The target is a DUF1330 domain-containing protein from Nocardia, or possibly a single domain of it. The binding site combines a helical surface with neighbouring strands, and the design is a 73-residue helical minibinder. Every structure and effect on binding described here is computed, not measured.

Target sequence: MIDTSKPLRGGRSYGMAAYVVVEAEVHDEQVGLAYWKLAEPSIRQYGGRYLVAAVPEVLEGDWPGRVVVLEFPDLDQVRAWYDSPEYRAAREIRKSGVTVRLVFAEGM

Starting binder sequence: NKEREERLEKLYDNSMELFKEFVELAIEEGEEDPEEAREEALRAVIRFIYFVLPEDEAKEMAKEVEERVKELQ

Structure prediction before any mutation:
Amino acid sequence: MIDTSKPLRGGRSYGMAAYVVVEAEVHDEQVGLAYWKLAEPSIRQYGGRYLVAAVPEVLEGDWPGRVVVLEFPDLDQVRAWYDSPEYRAAREIRKSGVTVRLVFAEGM
Amino acid sequence: NKEREERLEKLYDNSMELFKEFVELAIEEGEEDPEEAREEALRAVIRFIYFVLPEDEAKEMAKEVEERVKELQ
């Protein structure tokens, strides 16, 4: 753990946070529900939190779905979450009714 | 239309069931404060509603869910 005298931002330490950015289209609301039941708890269980979950205002380009931004303590936690048994189950469920584009990157 | 209204009613019912499930999950995960468990569950359900519904419908349903949760106390 790095202890600094700098104030925390958003309740997290500076520097090495990792972010997941998702564009998600729900084609079947019941599949969306089943997905959410598994996905939402898995994020918390692996140290993540929602920063954004919204219908976006699209200024340029093509963004047909929702925007979700998640923050995790670091890249290792994002990877653990993405490959976790909990989130793998959600990934299987969403195949039949939720289309996603999902990336992650380390913050500055 | 009638089909859309039926889907919205079903989704509202599902959202209330989801709320109850998430409260129980928060307690199972170690949250000892019932009010905090309820607030965490409500936030998660509201995010779900905005995830699946167009913004105007999501806003209305989120309001209905919030009001119902207050009544359940």

The target's helical surface includes L33, W36 and P41 among the charged E29, K37, E40 and R44, while the strands contribute A24, V26 and R66. The binder meets them mainly with its first two helices. All changes are to the binder, and each variant is compared with the baseline, the best design up to that point.

E17D+M61V alters residues in the first and third helices, neither in steady contact with the target. Predicted binding falls sharply. No reliable pose emerges, so contacts cannot explain the loss. Aspartate and valine both favor helices less than the residues they replace, which may matter to the fold.

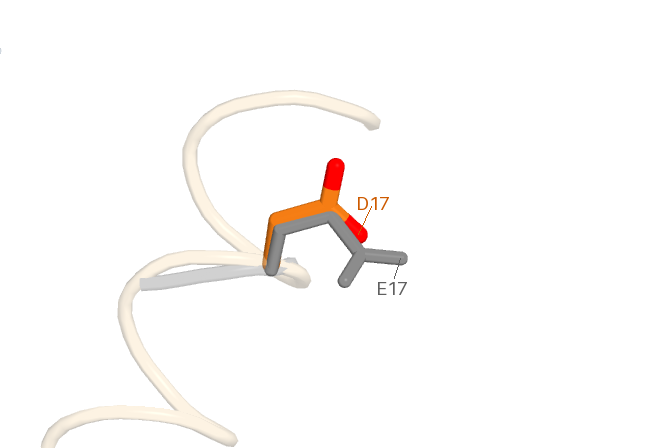
E17D laid onto the earlier pose, with the old side chain gray and the new one orange; target residues, blue in the close-ups, are too distant to appear. The close-ups each come from a single predicted structure, whose polar contacts are dashed; only those that persist from model to model count as bonds in the text.

F22A+F48D removes two rings: F22 in the first helix lies against target W36, K37, E40 and P41, and F48 in the second against target L33 and W36. The modelled interaction is greatly weakened. The pose shifts and A22 makes no steady contact. D48 bonds to target W36 and K37 but sits near the like charge of target E40. These polar bonds probably cannot replace the lost nonpolar surface.

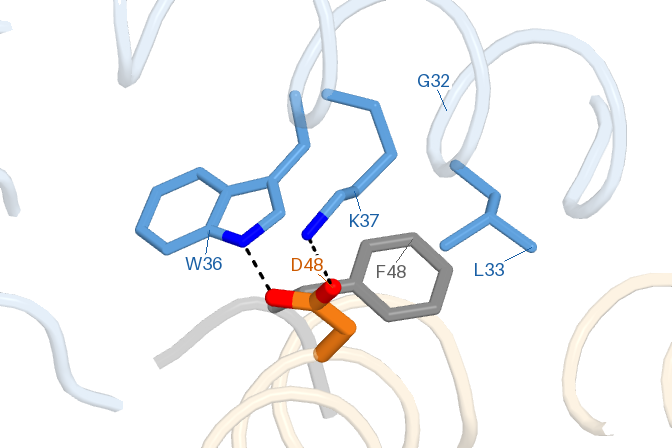
F48D with target G32, L33, W36 and K37.

R47Y+L53Y changes R47, which touches target W36, Y50 and A53 and pairs with target E40, and loop residue L53, whose backbone bonds to target R66. The variant is expected to fall far short of the baseline. Y47 keeps the packing without the salt bridge. Y53 keeps the backbone bond and meets target E29, which loses its pairing with binder R4. Disturbed charge pairing may contribute.

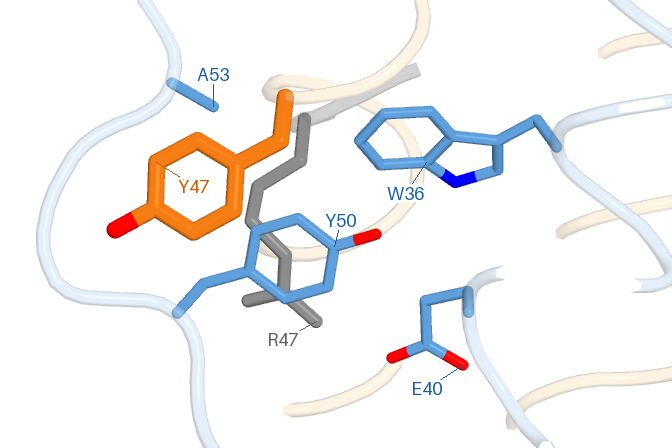
R47Y with target W36, E40, Y50 and A53.

R7Y+R47Q replaces the same R47 along with R7, a salt-bridge partner of target E29. The computed result is a large loss of binding. Y7 merely rests against that glutamate, and Q47 touches only target Y50. Binder R4 loses its salt bridge, and binder A44 and Y50 their backbone bonds, suggesting that the interface loosens broadly.

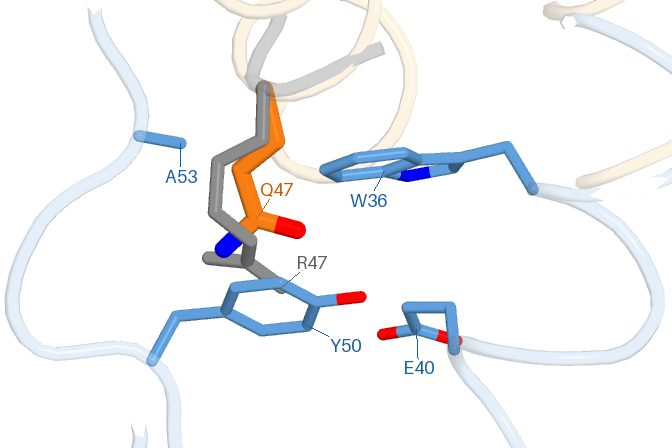
R47Q with target W36, E40, Y50 and A53.

F22Y+R47F changes two residues that each touch target W36 and E40. This form is predicted to grip the target more tightly and becomes the baseline. Y22 hydrogen-bonds to target W36, while F47 only grazes target W36 and A53. Binder L11 and V52 gain contacts as L18, E21 and L25 lose some. Neither change can be credited alone, but the salt bridge from position 47 appears dispensable.

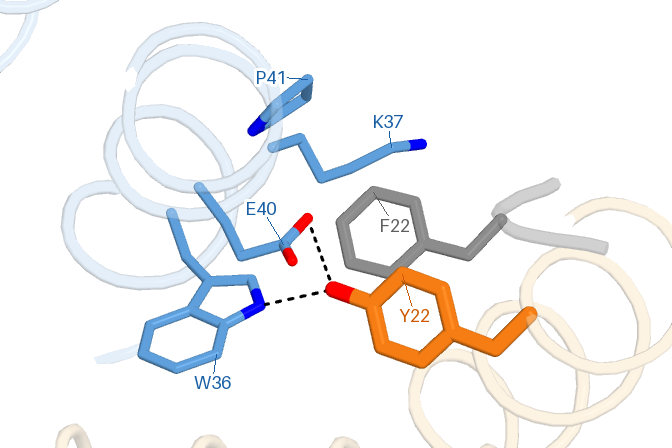
F22Y with target W36, K37, E40 and P41.

N14Q+Y22F lengthens N14, which bonds to target Q30 and touches target L33, and removes the hydroxyl from Y22, the new partner of target W36. The prediction is an improved binder, and both changes are carried forward. Q14 keeps the same partners, F22 covers target W36, E40 and P41, and binder L18, E21 and L25 regain their contacts. The first helix may simply sit better.

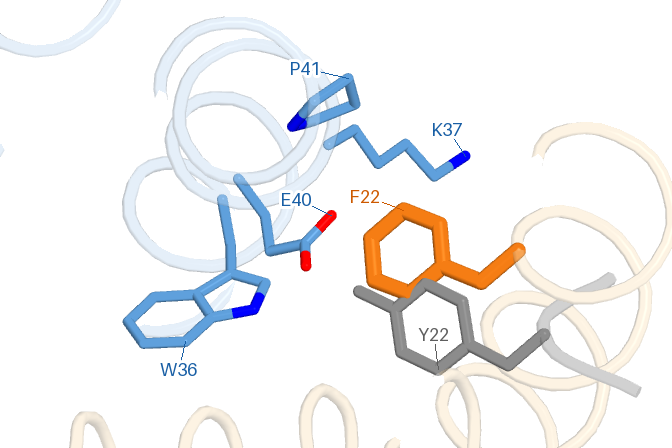
Y22F with target W36, K37, E40 and P41.

F48Y+E55P adds a hydroxyl to the ring against target L33 and W36 and replaces third-helix E55, which touches target V55. Computed binding drops steeply. Y48 retains its neighbours, but P55 scarcely reaches the target, and bonds from binder R4 and Q14 disappear. The hydroxyl may suit its nonpolar surroundings poorly, or proline may alter the backbone.

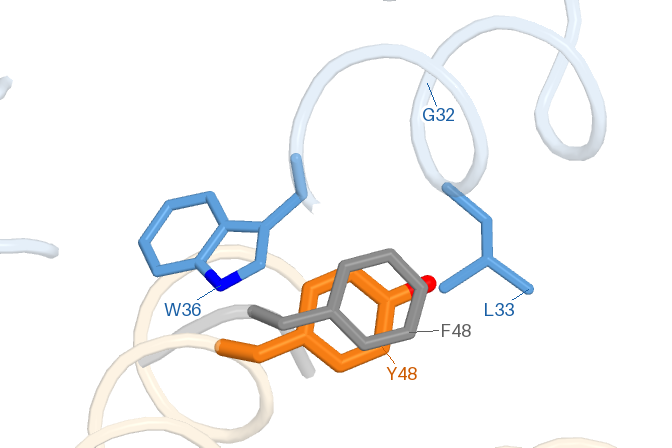
F48Y with target G32, L33 and W36.

Y50R+F51I changes two second-helix residues whose backbones bond to target R66; F51 also nestles among target A24, V26, Y35, W36 and V68. The predicted interaction is much weaker. R50 loses its backbone bond, and I51 keeps its own but packs only against target W36 and A53. Isoleucine probably underfills the pocket, and arginine may be unwelcome near target R66.

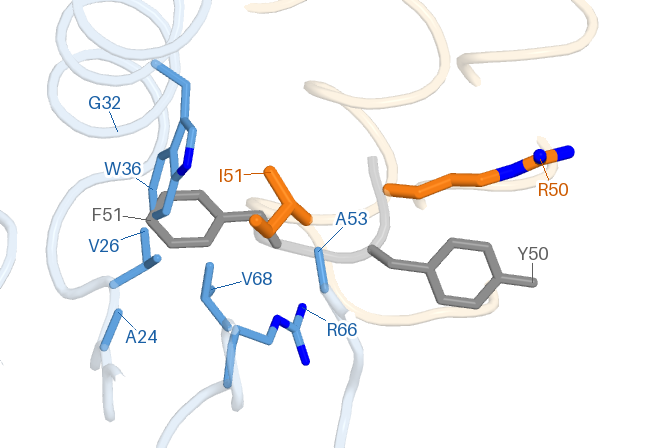
F51I and Y50R with target A24, V26, W36, A53, R66 and V68.

F47R+F48G restores arginine where F47 now lies against target W36, Y50, V52 and A53, and removes the F48 side chain from target L33 and W36. The variant is expected to surpass the baseline and takes its place. R47 rests on target W36, G48 makes only glancing contact, and binder L11 settles against target E29, Q30 and L33. Removing bulk may let the helices seat more closely, although the two changes are not tested separately.

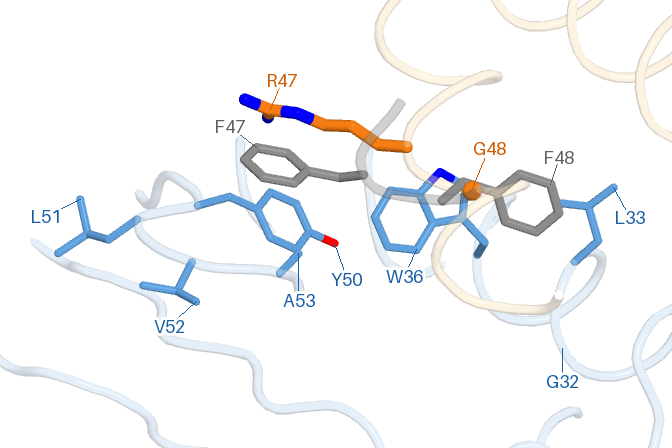
F47R and F48G with target G32, L33, W36, Y50 and A53.

R4N+L18N replaces R4, paired with target E29, and L18, which lies against target L33 and K37. The modelled result is a loss relative to the baseline. N4 has no steady partner, and N18 touches only target K37. These short amides supply neither the charge nor the nonpolar cover, a likely explanation.

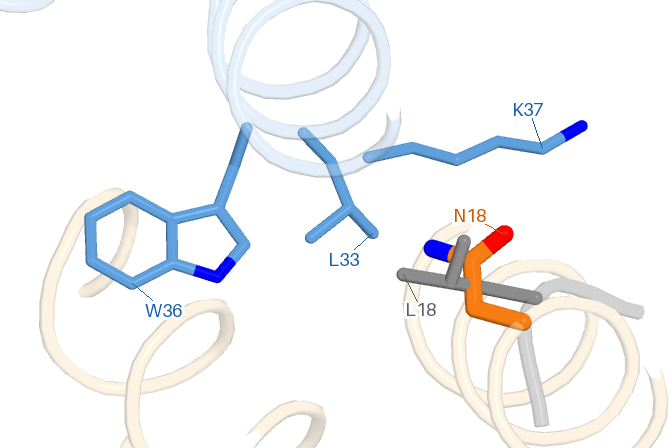
L18N with target L33, W36 and K37.

F22Y+V52L changes F22, against target W36, K37 and P41, and V52, which fits among target V26, E29, G32 and L33. This form is predicted to hold the target less tightly. Y22 bonds to target W36, while L52 loses target V26 and E29. Since Y22 has appeared in an improved design, the larger leucine is the likelier cause.

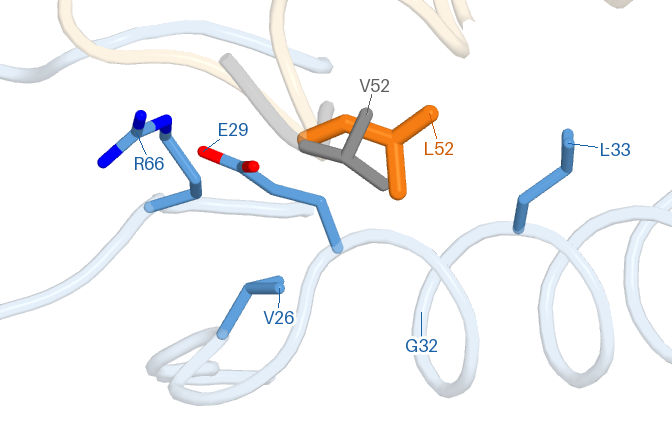
V52L with target V26, E29, G32, L33 and R66.

S15T+G48N enlarges two residues that only brush target L33 and, for G48, target W36. The prediction is a severely impaired binder. T15 remains marginal and N48 presses against target W36, while binder L11 and Q14 lose contacts with target Q30. A side chain at 48 may prevent the seating that glycine allows.

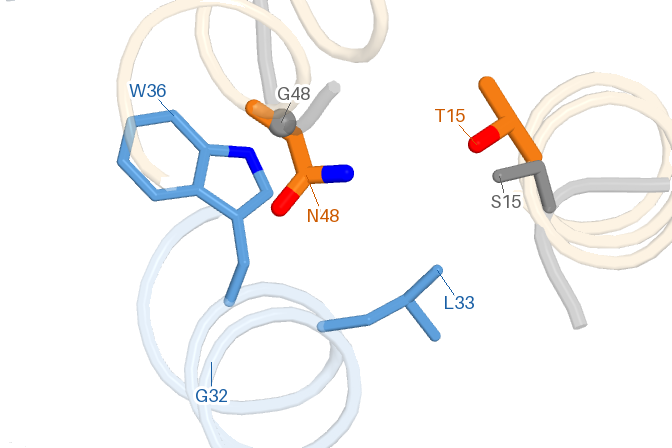
G48N and S15T with target G32, L33 and W36.

G48E+F51Y places an acid at the glycine beside target L33 and W36 and adds a hydroxyl to F51, in its pocket by target A24 and V26. Predicted binding declines greatly. E48 touches target L33 and W36, and Y51 adds contact with target R66 and V68, but binder L11 and Q14 again lose contacts with target Q30. Burying polar groups may cost more than the added contact returns.

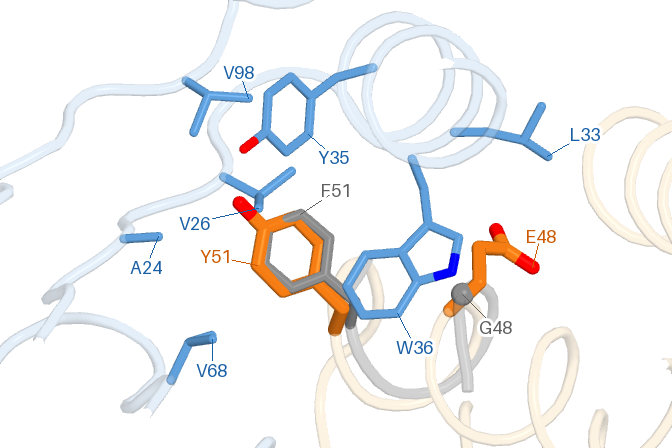
F51Y and G48E with target A24, V26, L33, Y35, W36 and V68.

K10A+I49R changes residues that only graze target Q30 and L33, respectively. The computed interaction is greatly weakened. A10 makes no steady contact and R49 stays peripheral, while binder R4 and L11 lose target E29. The changed residues' own contacts explain little; I49 may help hold the binder's helices together.

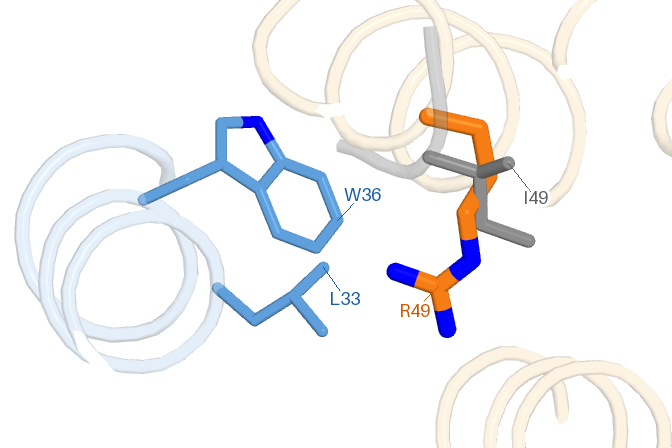
I49R with target L33 and W36.

L25F+Y50E changes L25, against target P41, and Y50, whose backbone bonds to target R66. The variant is expected to roughly equal the baseline, which stays in place. F25 also reaches target Q45 and E50 keeps the backbone bond, but binder E29 loses its bonds to target R44 and Q45. Gains and losses may cancel, and the ring at 50 seems unnecessary.

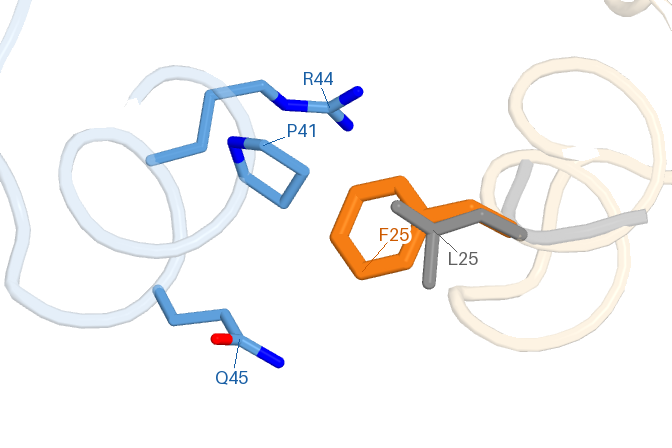
L25F with target P41, R44 and Q45.

L18Y+F22Y puts tyrosines where L18 touches target L33 and K37 and F22 touches target W36, K37 and P41. The modelled result is approximate parity, so neither is retained. Y18 extends to target W36, while Y22 instead bonds to target R44. The new ring at 18 may compensate for packing lost at 22.

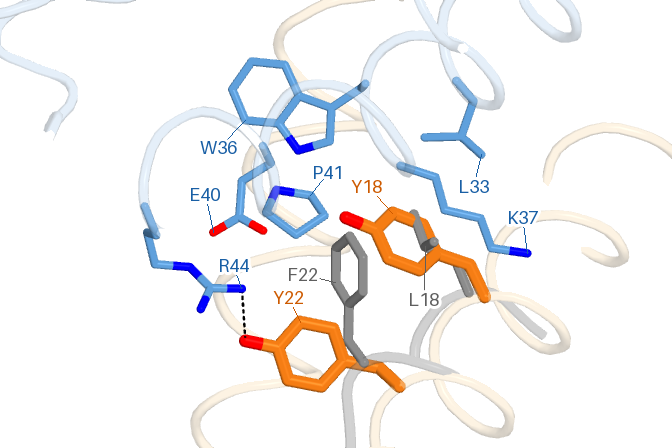
L18Y and F22Y with target L33, W36, K37, E40, P41 and R44.

L11M+F22Y combines the same change at 22 with one at L11, which lies against target E29, Q30 and L33. This form is predicted to grip about as tightly, and the baseline stands. M11 keeps those neighbours, and Y22 bonds to the backbone of target W36 and K37 while retaining its packing, though binder Q14 loses some contacts. Similar size and character probably make both changes tolerable.

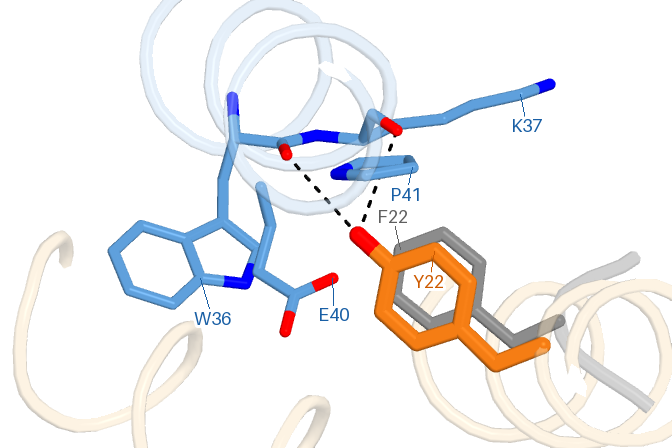
F22Y with target W36, K37, E40 and P41.

Q14N+F22E shortens Q14, which bonds to the side chain and backbone of target Q30 and touches target L33, and replaces the F22 ring over target W36, K37 and P41 with an acid. The prediction is a much poorer binder. N14 keeps only its bond to the target Q30 side chain, and E22 has no steady contact. As with F22A, losing the ring is a plausible cause.

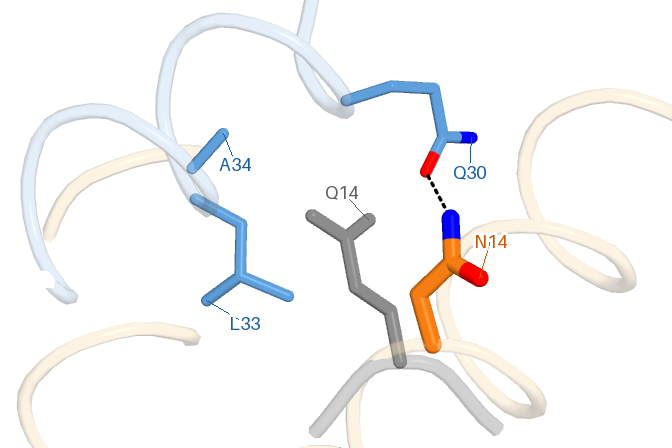
Q14N with target Q30, L33 and A34.

The best design overall comes from the F47R+F48G variant and differs from the start only by N14Q+F48G. It is predicted to bind far better than the starting design, with a confidently modelled interface.

Final binder sequence: NKEREERLEKLYDQSMELFKEFVELAIEEGEEDPEEAREEALRAVIRGIYFVLPEDEAKEMAKEVEERVKELQ

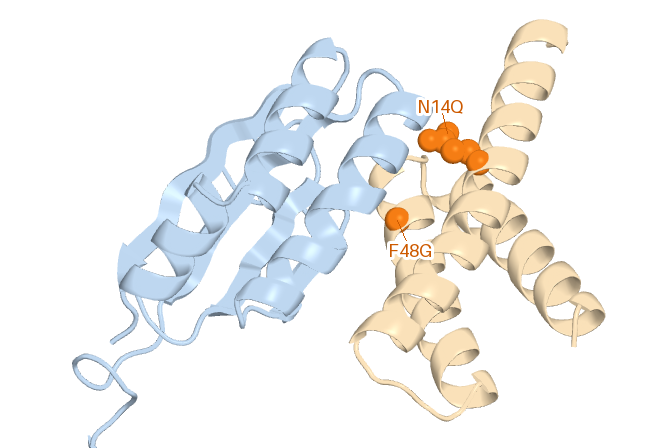
The final complex, with the target pale blue, the binder pale orange and the changed side chains as orange spheres.

The predictions favor a binder with an aromatic ring at 22 near target W36, phenylalanine at 51 in the pocket by target A24 and V26, and compact valine at 52. Glycine is favored at 48, alongside arginine at 47. Along the first helix, they favor nonpolar or aromatic cover for target L33 from positions 11 and 18, glutamine at 14 for target Q30, and arginines at 4 and 7 for target E29. The binder backbone at 50, 51 and 53 should stay within bonding reach of target R66.

The changes to avoid are loss of the ring at 22, polar side chains at 48 and replacement of F51. Substitutions with little target contact, such as E17D+M61V and K10A+I49R, can also be costly in the models. Because every variant combines two changes, these preferences are best supported where they recur, at positions 22, 48 and 51.